Mutating a nanobody against an HPr family phosphocarrier protein

The target was the HPr family phosphocarrier protein of Alicyclobacillus fastidiosus: MFRKKVTVHETSLTHQEASQIVREAHRFSSDIYIEKGNKTASAKSVLGLIALMISPGETVTVAASGTDAGLAVQSISTLLEK

The starting nanobody, numbered sequentially along its chain, was: QVQLVETGGGSVQAGDSLTLSCAASERISSFNIIGWYRQVPGKEREPVAALFIRDGSTNYADSVEGRFTISRDNAKNTMYLRMSSLKPEDTAVYYCAASRLRGDMLEDEYWGQGTQVTVSS

This is the structural model for those sequences.
Amino acid sequence: MFRKKVTVHETSLTHQEASQIVREAHRFSSDIYIEKGNKTASAKSVLGLIALMISPGETVTVAASGTDAGLAVQSISTLLEK
Amino acid sequence: QVQLVETGGGSVQAGDSLTLSCAASERISSFNIIGWYRQVPGKEREPVAALFIRDGSTNYADSVEGRFTISRDNAKNTMYLRMSSLKPEDTAVYYCAASRLRGDMLEDEYWGQGTQVTVSS
């Protein structure tokens, strides 16, 4: 299990931005999740990511488990910080 | 082949209430996320309310918090958005949406056709 806290710098996740995250997440075999408070959504779910309603400057956690989880956490964290 | 059909849109005055319905062709419990989204011409579609099926928790956009309520009726395969204290700024096309992860983590995403809500001052 790899976990990383990330401060999100983008505006609210639009469908287009969430789709970009999902496309990147699909490059990894790991299960990847984004946690905001007590809510969790798969990084492979566009509507799940949008449903978290992440605002700029909020802190979320990227968590992954699987054979490539370390790379997955790093990659998804980078997309959220842009 | 999941179909989502919105009803209940219309024109109302500021301060009024309106309830949108979204009938699904499959059980609501088969989805991971259900929700309501809206779009003003010239802007991107934005989330309004979401319900996380697994734990029943809800999330709302700041602009509607305390005024709108998402709910569901599993027996009727229907989700709802109850909108109270409507403002002209709530004028938009409202869409219901749902997603489901299939066995290999592929996501199926379903959208309704949209229903117009117009709030006059």
């Amino acid at each position: 299990m790899f976990r990383k806290k990330v401060t999100v710098h983008e505006t609210s996740l639009t469908h287009q931005e969430a789709s970009q995250i999902v496309r990147e997440a699909h490059r990894f075999s790991s299960d990847i999740y984004i946690e905001k408070g007590n809510k969790t959504a798969s990084a492979k779910s566009v509507l799940g990511l949008i449903a978290l309603m992440i605002s700029p400057g909020e802190t979320v956690t990227v968590a992954a488990s699987g054979t490539d989880a370390g790379l997955a956490v790093q990659s998804i964290s980078t997309l959220l910080e842009k | 082949q999941v179909q989502l059909v919105e009803t209940g849109g219309g024109s109302v005055q500021a301060g009024d209430s309106l309830t949108l319905s979204c009938a699904a062709s499959e059980r609501i419990s088969s989805f991971n996320i259900i929700g309501w989204y809206r779009q003003v011409p010239g802007k991107e579609r934005e989330p309004v309310a979401a319900l996380f099926i697994r734990d029943g928790s809800t999330n709302y956009a700041d602009s509607v918090e305390g005024r709108f309520t998402i709910s569901r009726d599993n027996a009727k395969n229907t989700m709802y958005l109850r909108m109270s204290s409507l403002k002209p700024e709530d004028t938009a096309v409202y869409y219901c949406a749902a997603s489901r992860l299939r066995g290999d983590m592929l996501e199926d995403e379903y959208w309704g056709q949209g229903t117009q809500v117009t709030v006059s001052s």

All structures were modelled, and all effects on binding were predicted from those models rather than measured.

The first trial, E107→Q in the binder's CDR3, was predicted to be deleterious. The glutamate had hydrogen-bonded to target S45 and to the backbone of V46 and L47, at the start of a helix. Glutamine kept the S45 bond and lay against target S42, but lost both backbone bonds. Exposed amides at the start of a helix suit a carboxylate, so a neutral side chain was probably a weaker partner. The starting design remained the reference, the best design so far.

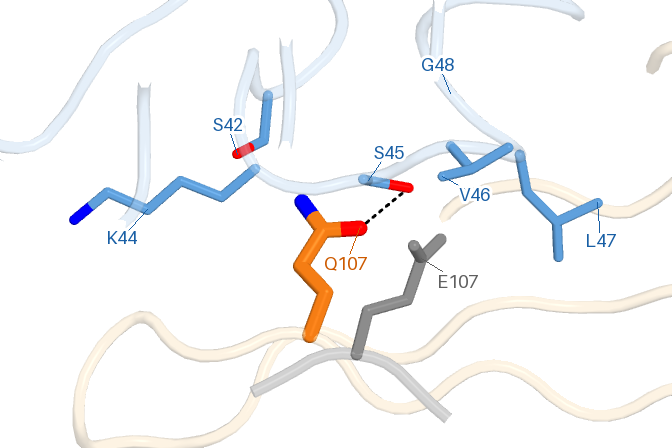
E107→Q near target S45, V46 and L47, with the old side chain in gray, the new one in orange and target residues in blue. Here and below, any dashes link polar atoms that lie close in one sampled model; the description keeps to bonds found in a majority of the models.

With S99→Q, also in CDR3, computed binding went down. Serine had rested against target L47, and glutamine kept that contact while adding a hydrogen bond to target S45. Nearby, binder E109 exchanged its bond to target H15 for one to S45. The longer side chain may have disturbed its neighbours more than its new bond was worth.

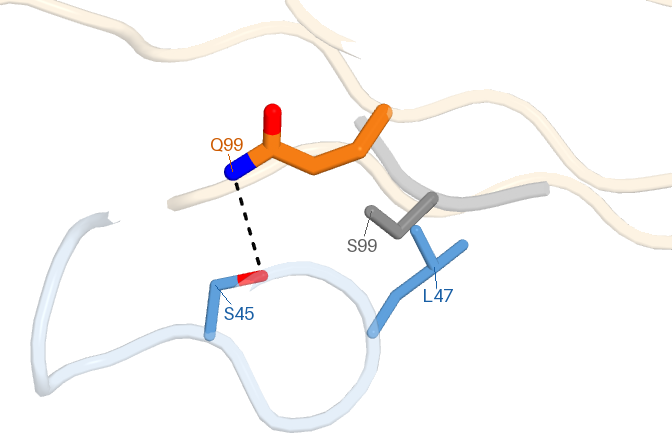
S99→Q beside target S45 and L47.

F52→L, in CDR2, gave a poorer predicted binder. The phenyl ring had lain across target K39, A51 and L52, whereas leucine only grazed T40. Although still hydrophobic, leucine apparently lacked the reach and flat surface to span this patch between strand and helix.

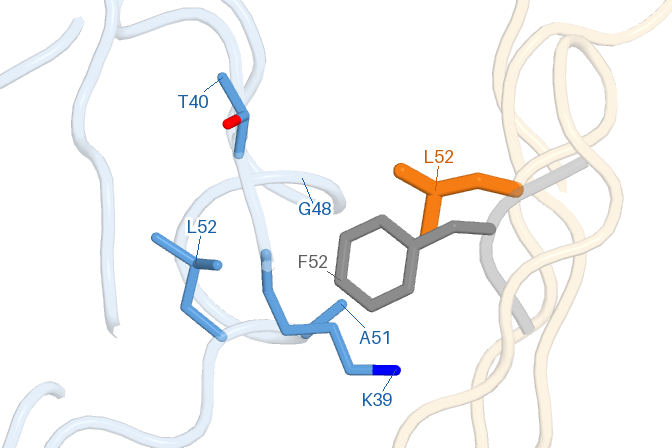
F52→L with target K39, T40, A51 and L52.

S57→T, further along CDR2, was predicted to be neutral. Threonine turned a glancing contact with target K39 into proper packing, and the backbone of binder M105 gained a hydrogen bond to target H26. Neither addition brought a clear advantage, and the reference kept its serine.

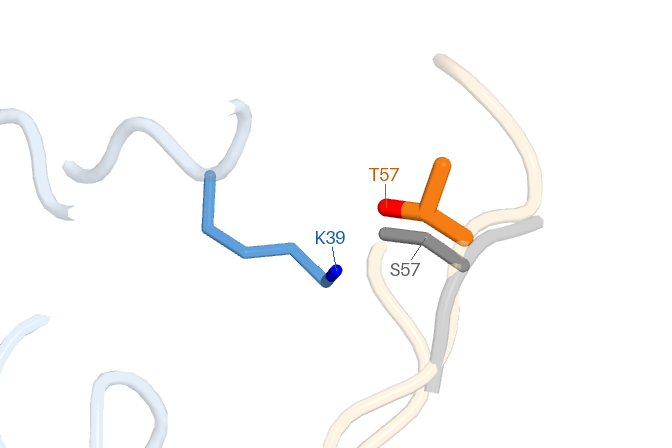
S57→T next to target K39.

Predicted affinity fell with A50→S in CDR2. Alanine had sat against target A51; serine stayed there and added a hydrogen bond to its backbone, while binder E109 lost its bond to target H15. Taking a hydroxyl out of water to place it on this nonpolar surface may have cost more than the new bond returned.

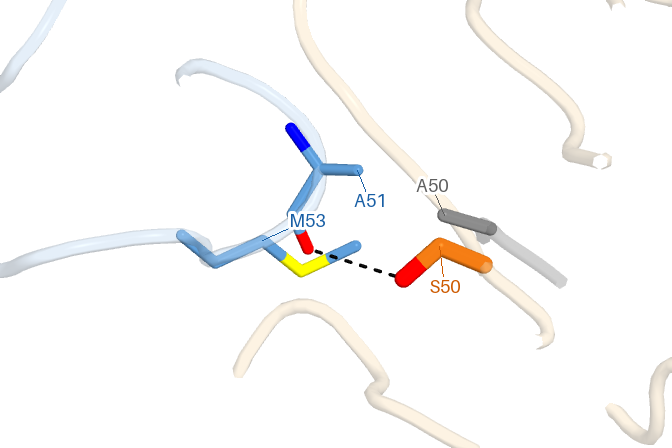
A50→S beside target A51 and M53.

S99→Y was predicted to be severely damaging. Where serine had fitted against target L47, the tyrosine variant could not be placed reliably on the target, so there were no new contacts to interpret. A shortage of room at this position would fit both this result and the milder loss with glutamine.

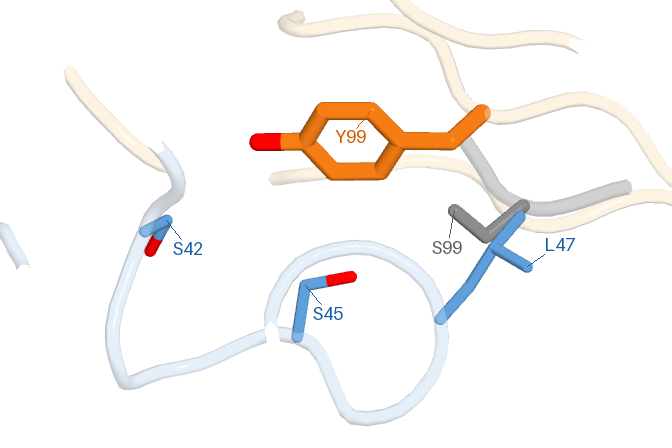
S99→Y with target S42, S45 and L47.

L106→P, in CDR3, was predicted to be tolerated, with no clear gain or loss. Leucine had only brushed target H26, and proline made no consistent contact with the target. In this background the side chain seemed to have little to lose. The reference was unchanged.

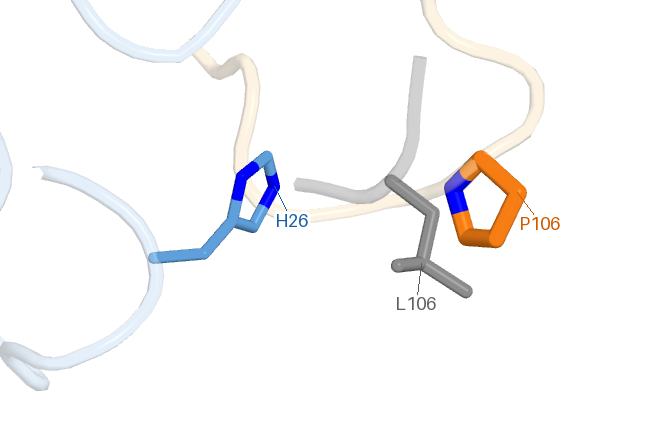
L106→P near target H26.

Computed binding went up with the neighbouring mutation, M105→G. Methionine had skimmed target H26, D31, S42 and K44 without settling against any of them, and glycine retained only faint contact with H26 and K44. The gains appeared elsewhere, as binder L106 settled onto target H26 and binder E109 onto target V46. Removing a bulky, poorly engaged side chain and freeing the backbone plausibly let CDR3 sit closer. This design became the reference.

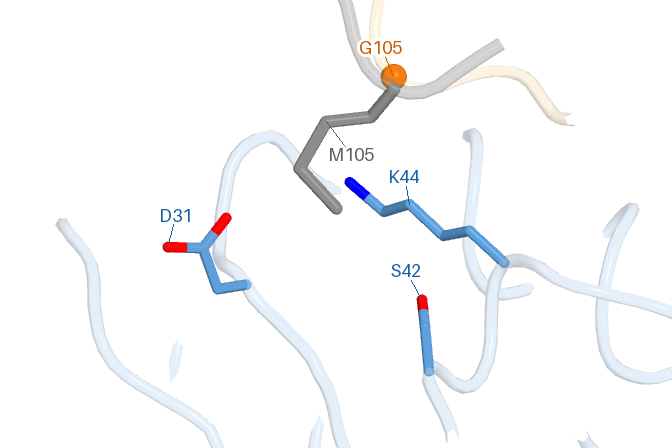
M105→G with target D31, S42 and K44.

F52→L, tried this time with G105 in place, was again predicted to be deleterious. Phenylalanine had covered target K39 and A51, while leucine scarcely reached A51. Binder E107 picked up a hydrogen bond to the backbone of target V46, but that did not compensate. The same result in two backgrounds strengthened the case for the ring.

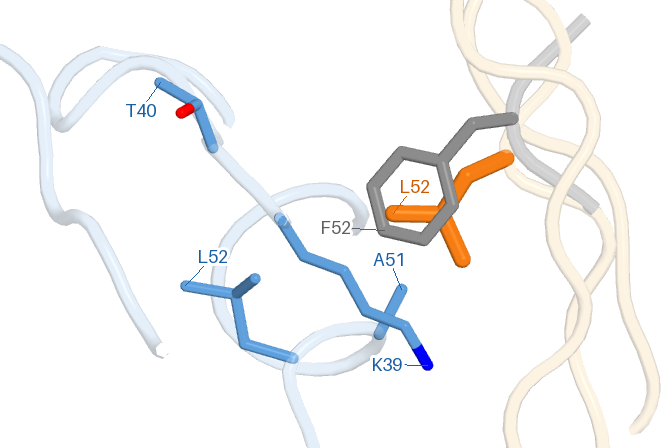
F52→L among target K39, T40, A51 and L52.

With S99→F, predicted affinity fell sharply. Serine had contacted target L47, but the phenylalanine variant yielded no trustworthy model of the complex. Since phenylalanine fared as badly as tyrosine in broad terms, the likely problem was the bulk of the ring rather than the tyrosine hydroxyl.

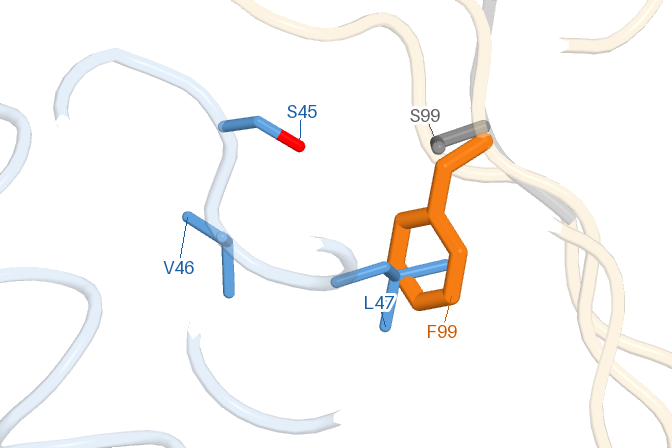
S99→F near target S45, V46 and L47, with the variant laid onto the earlier design's pose.

S57→A was predicted to be beneficial. Serine had lightly touched target K39, and alanine made similarly faint contact with N38 and K39. Elsewhere in the binder, D55 gained a hydrogen bond to the backbone of target T40, E107 gained one to the backbone of target V46, and Y37 came against target L47. Threonine, which keeps a hydroxyl, had been neutral, so shedding that group may have let CDR2 settle differently, although the residue's own contacts did not explain the gain. A57 joined G105 in the reference.

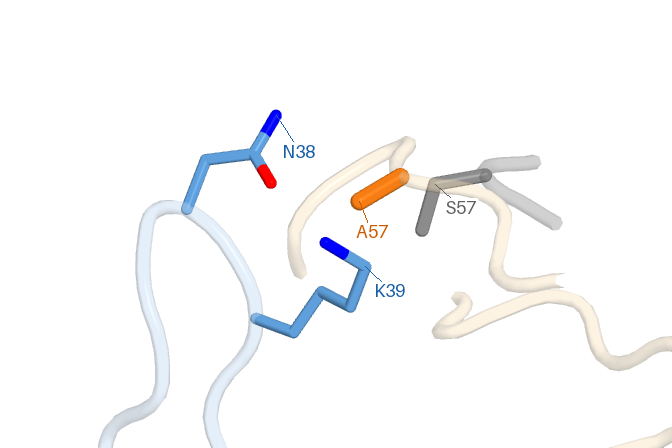
S57→A beside target N38 and K39.

N59→I, in CDR2, made a much poorer predicted binder. Asparagine had leaned on target K39 and hydrogen-bonded to the backbone of A51 and L52, at the far end of the helix. Isoleucine touched all of these and M53 too, but its side chain could form no hydrogen bonds. Binder I33, Y37 and F52 also lost their packing against target G48, L47 and K39, respectively. The amide probably capped the helix end and held the surfaces in register, a job that added hydrophobic contact could not do.

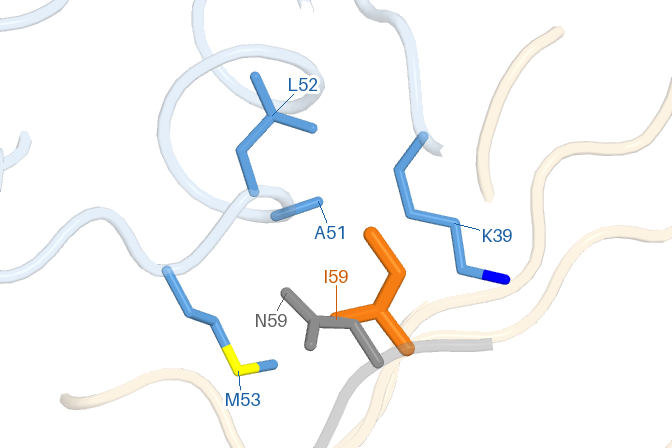
N59→I with target K39, A51, L52 and M53.

Computed binding went down steeply with A50→R. In the reference, alanine lay just within reach of target A51 and M53; with arginine, no dependable arrangement of the complex emerged. A long, charged side chain presumably could not be accommodated against the helix. Together with the serine result, this suggested a position best kept small and nonpolar.

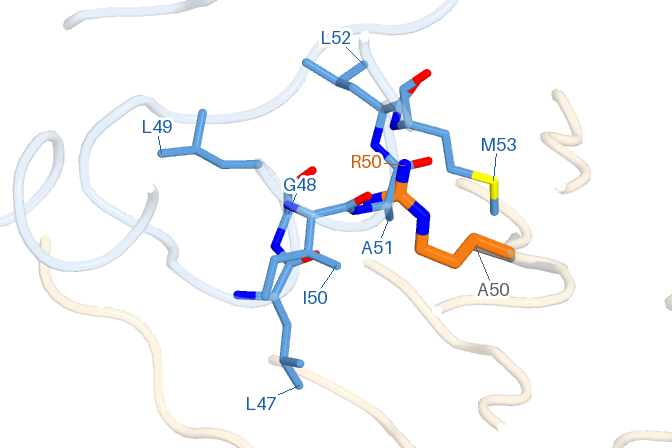
A50→R beside target residues L47 to M53, with the variant superimposed on the earlier design's pose.

E107→L was predicted to be strongly deleterious. Glutamate had hydrogen-bonded to target S45 and the backbone of V46 and L47, whereas leucine merely rested against S45. Binder D55 lost its bond to target T40, and framework residues Y37 and E44 found new bonds to the target backbone, at L47 and at H15 and Q16, respectively. That pattern suggested that the nanobody had shifted once its polar anchor was gone.

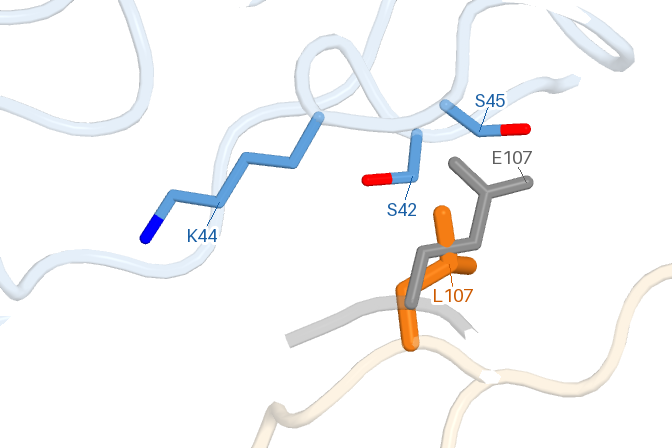
E107→L near target S42, K44 and S45, with the old binder laid onto the new pose.

E107→Q, now made on the reference carrying A57 and G105, was predicted to be highly damaging. Glutamine lay against target S42 and S45 but kept none of the glutamate's hydrogen bonds. The framework gained the same bonds as with leucine, binder D55 again released target T40, and binder I33 lost contact with target G48. Because glutamine nearly matches glutamate in shape, the charged carboxylate was most likely what mattered.

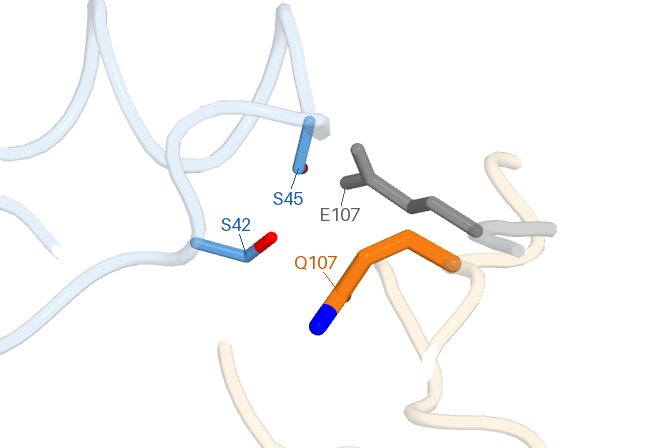
E107→Q near target S42 and S45, with the old binder superimposed on the new pose.

Predicted affinity rose with L101→R in CDR3. Leucine had lain against target K44 and S45, a polar setting for a hydrocarbon side chain, while arginine formed a salt bridge with target D31. Binder E107 gained a backbone-to-backbone hydrogen bond with target K44 and gave up its bond to the V46 backbone. The new charge pair was the likeliest source of the improvement, and the mutation was kept.

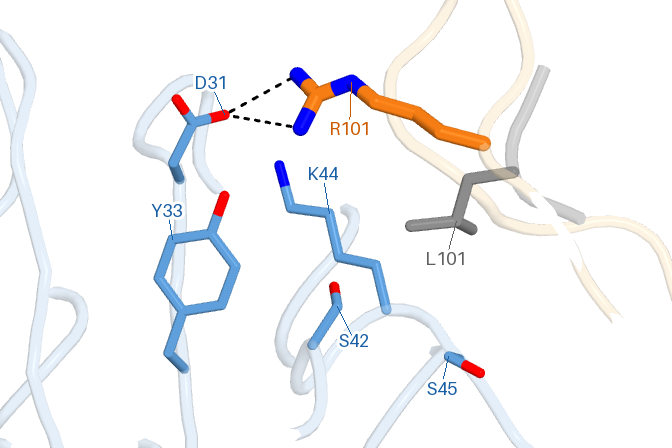
L101→R with target D31, Y33, S42, K44 and S45.

The best design overall carried S57→A/L101→R/M105→G and was a far better predicted binder than the start, with a confidently modelled interface. Its sequence was: QVQLVETGGGSVQAGDSLTLSCAASERISSFNIIGWYRQVPGKEREPVAALFIRDGATNYADSVEGRFTISRDNAKNTMYLRMSSLKPEDTAVYYCAASRRRGDGLEDEYWGQGTQVTVSS

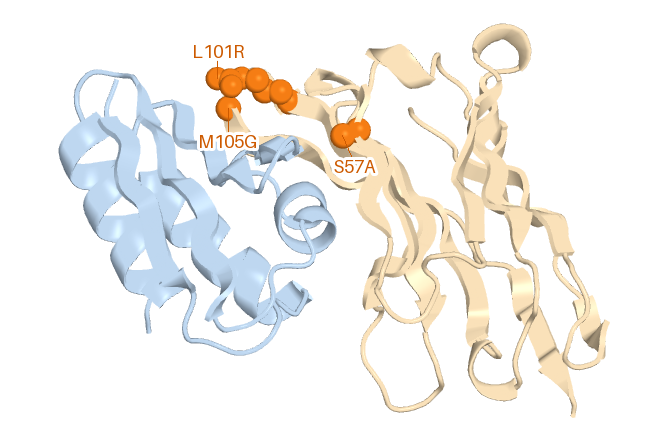
The whole final complex, with the target in pale blue, the binder in pale orange and the side chains that differ from the start as orange spheres.

Taken together, the predictions favored a binder that covered the target's V46 to L52 helix with mostly nonpolar side chains and met both ends with polar ones. Binder I33, Y37, P47, A97 and W111 lined the exposed face around target L47, G48 and I50, though none was mutated. Near the start of the helix, the models preferred glutamate at binder position 107, bonded to target S45, with the untested E109 reaching target H15. At the other end they preferred asparagine at binder position 59, bonded to the backbone of target A51 and L52, and an aromatic ring at binder position 52 spanning from there to target K39.

Around that core, the predictions favored small binder residues, namely alanine at 50 and 57, serine at 99 and glycine at 105, together with arginine at 101 to pair with target D31. They argued against bulk at 99, a polar or large residue at 50, trading the ring at 52 for leucine, and removing the amide at 59 or the carboxylate at 107, even where the replacement brought new contacts.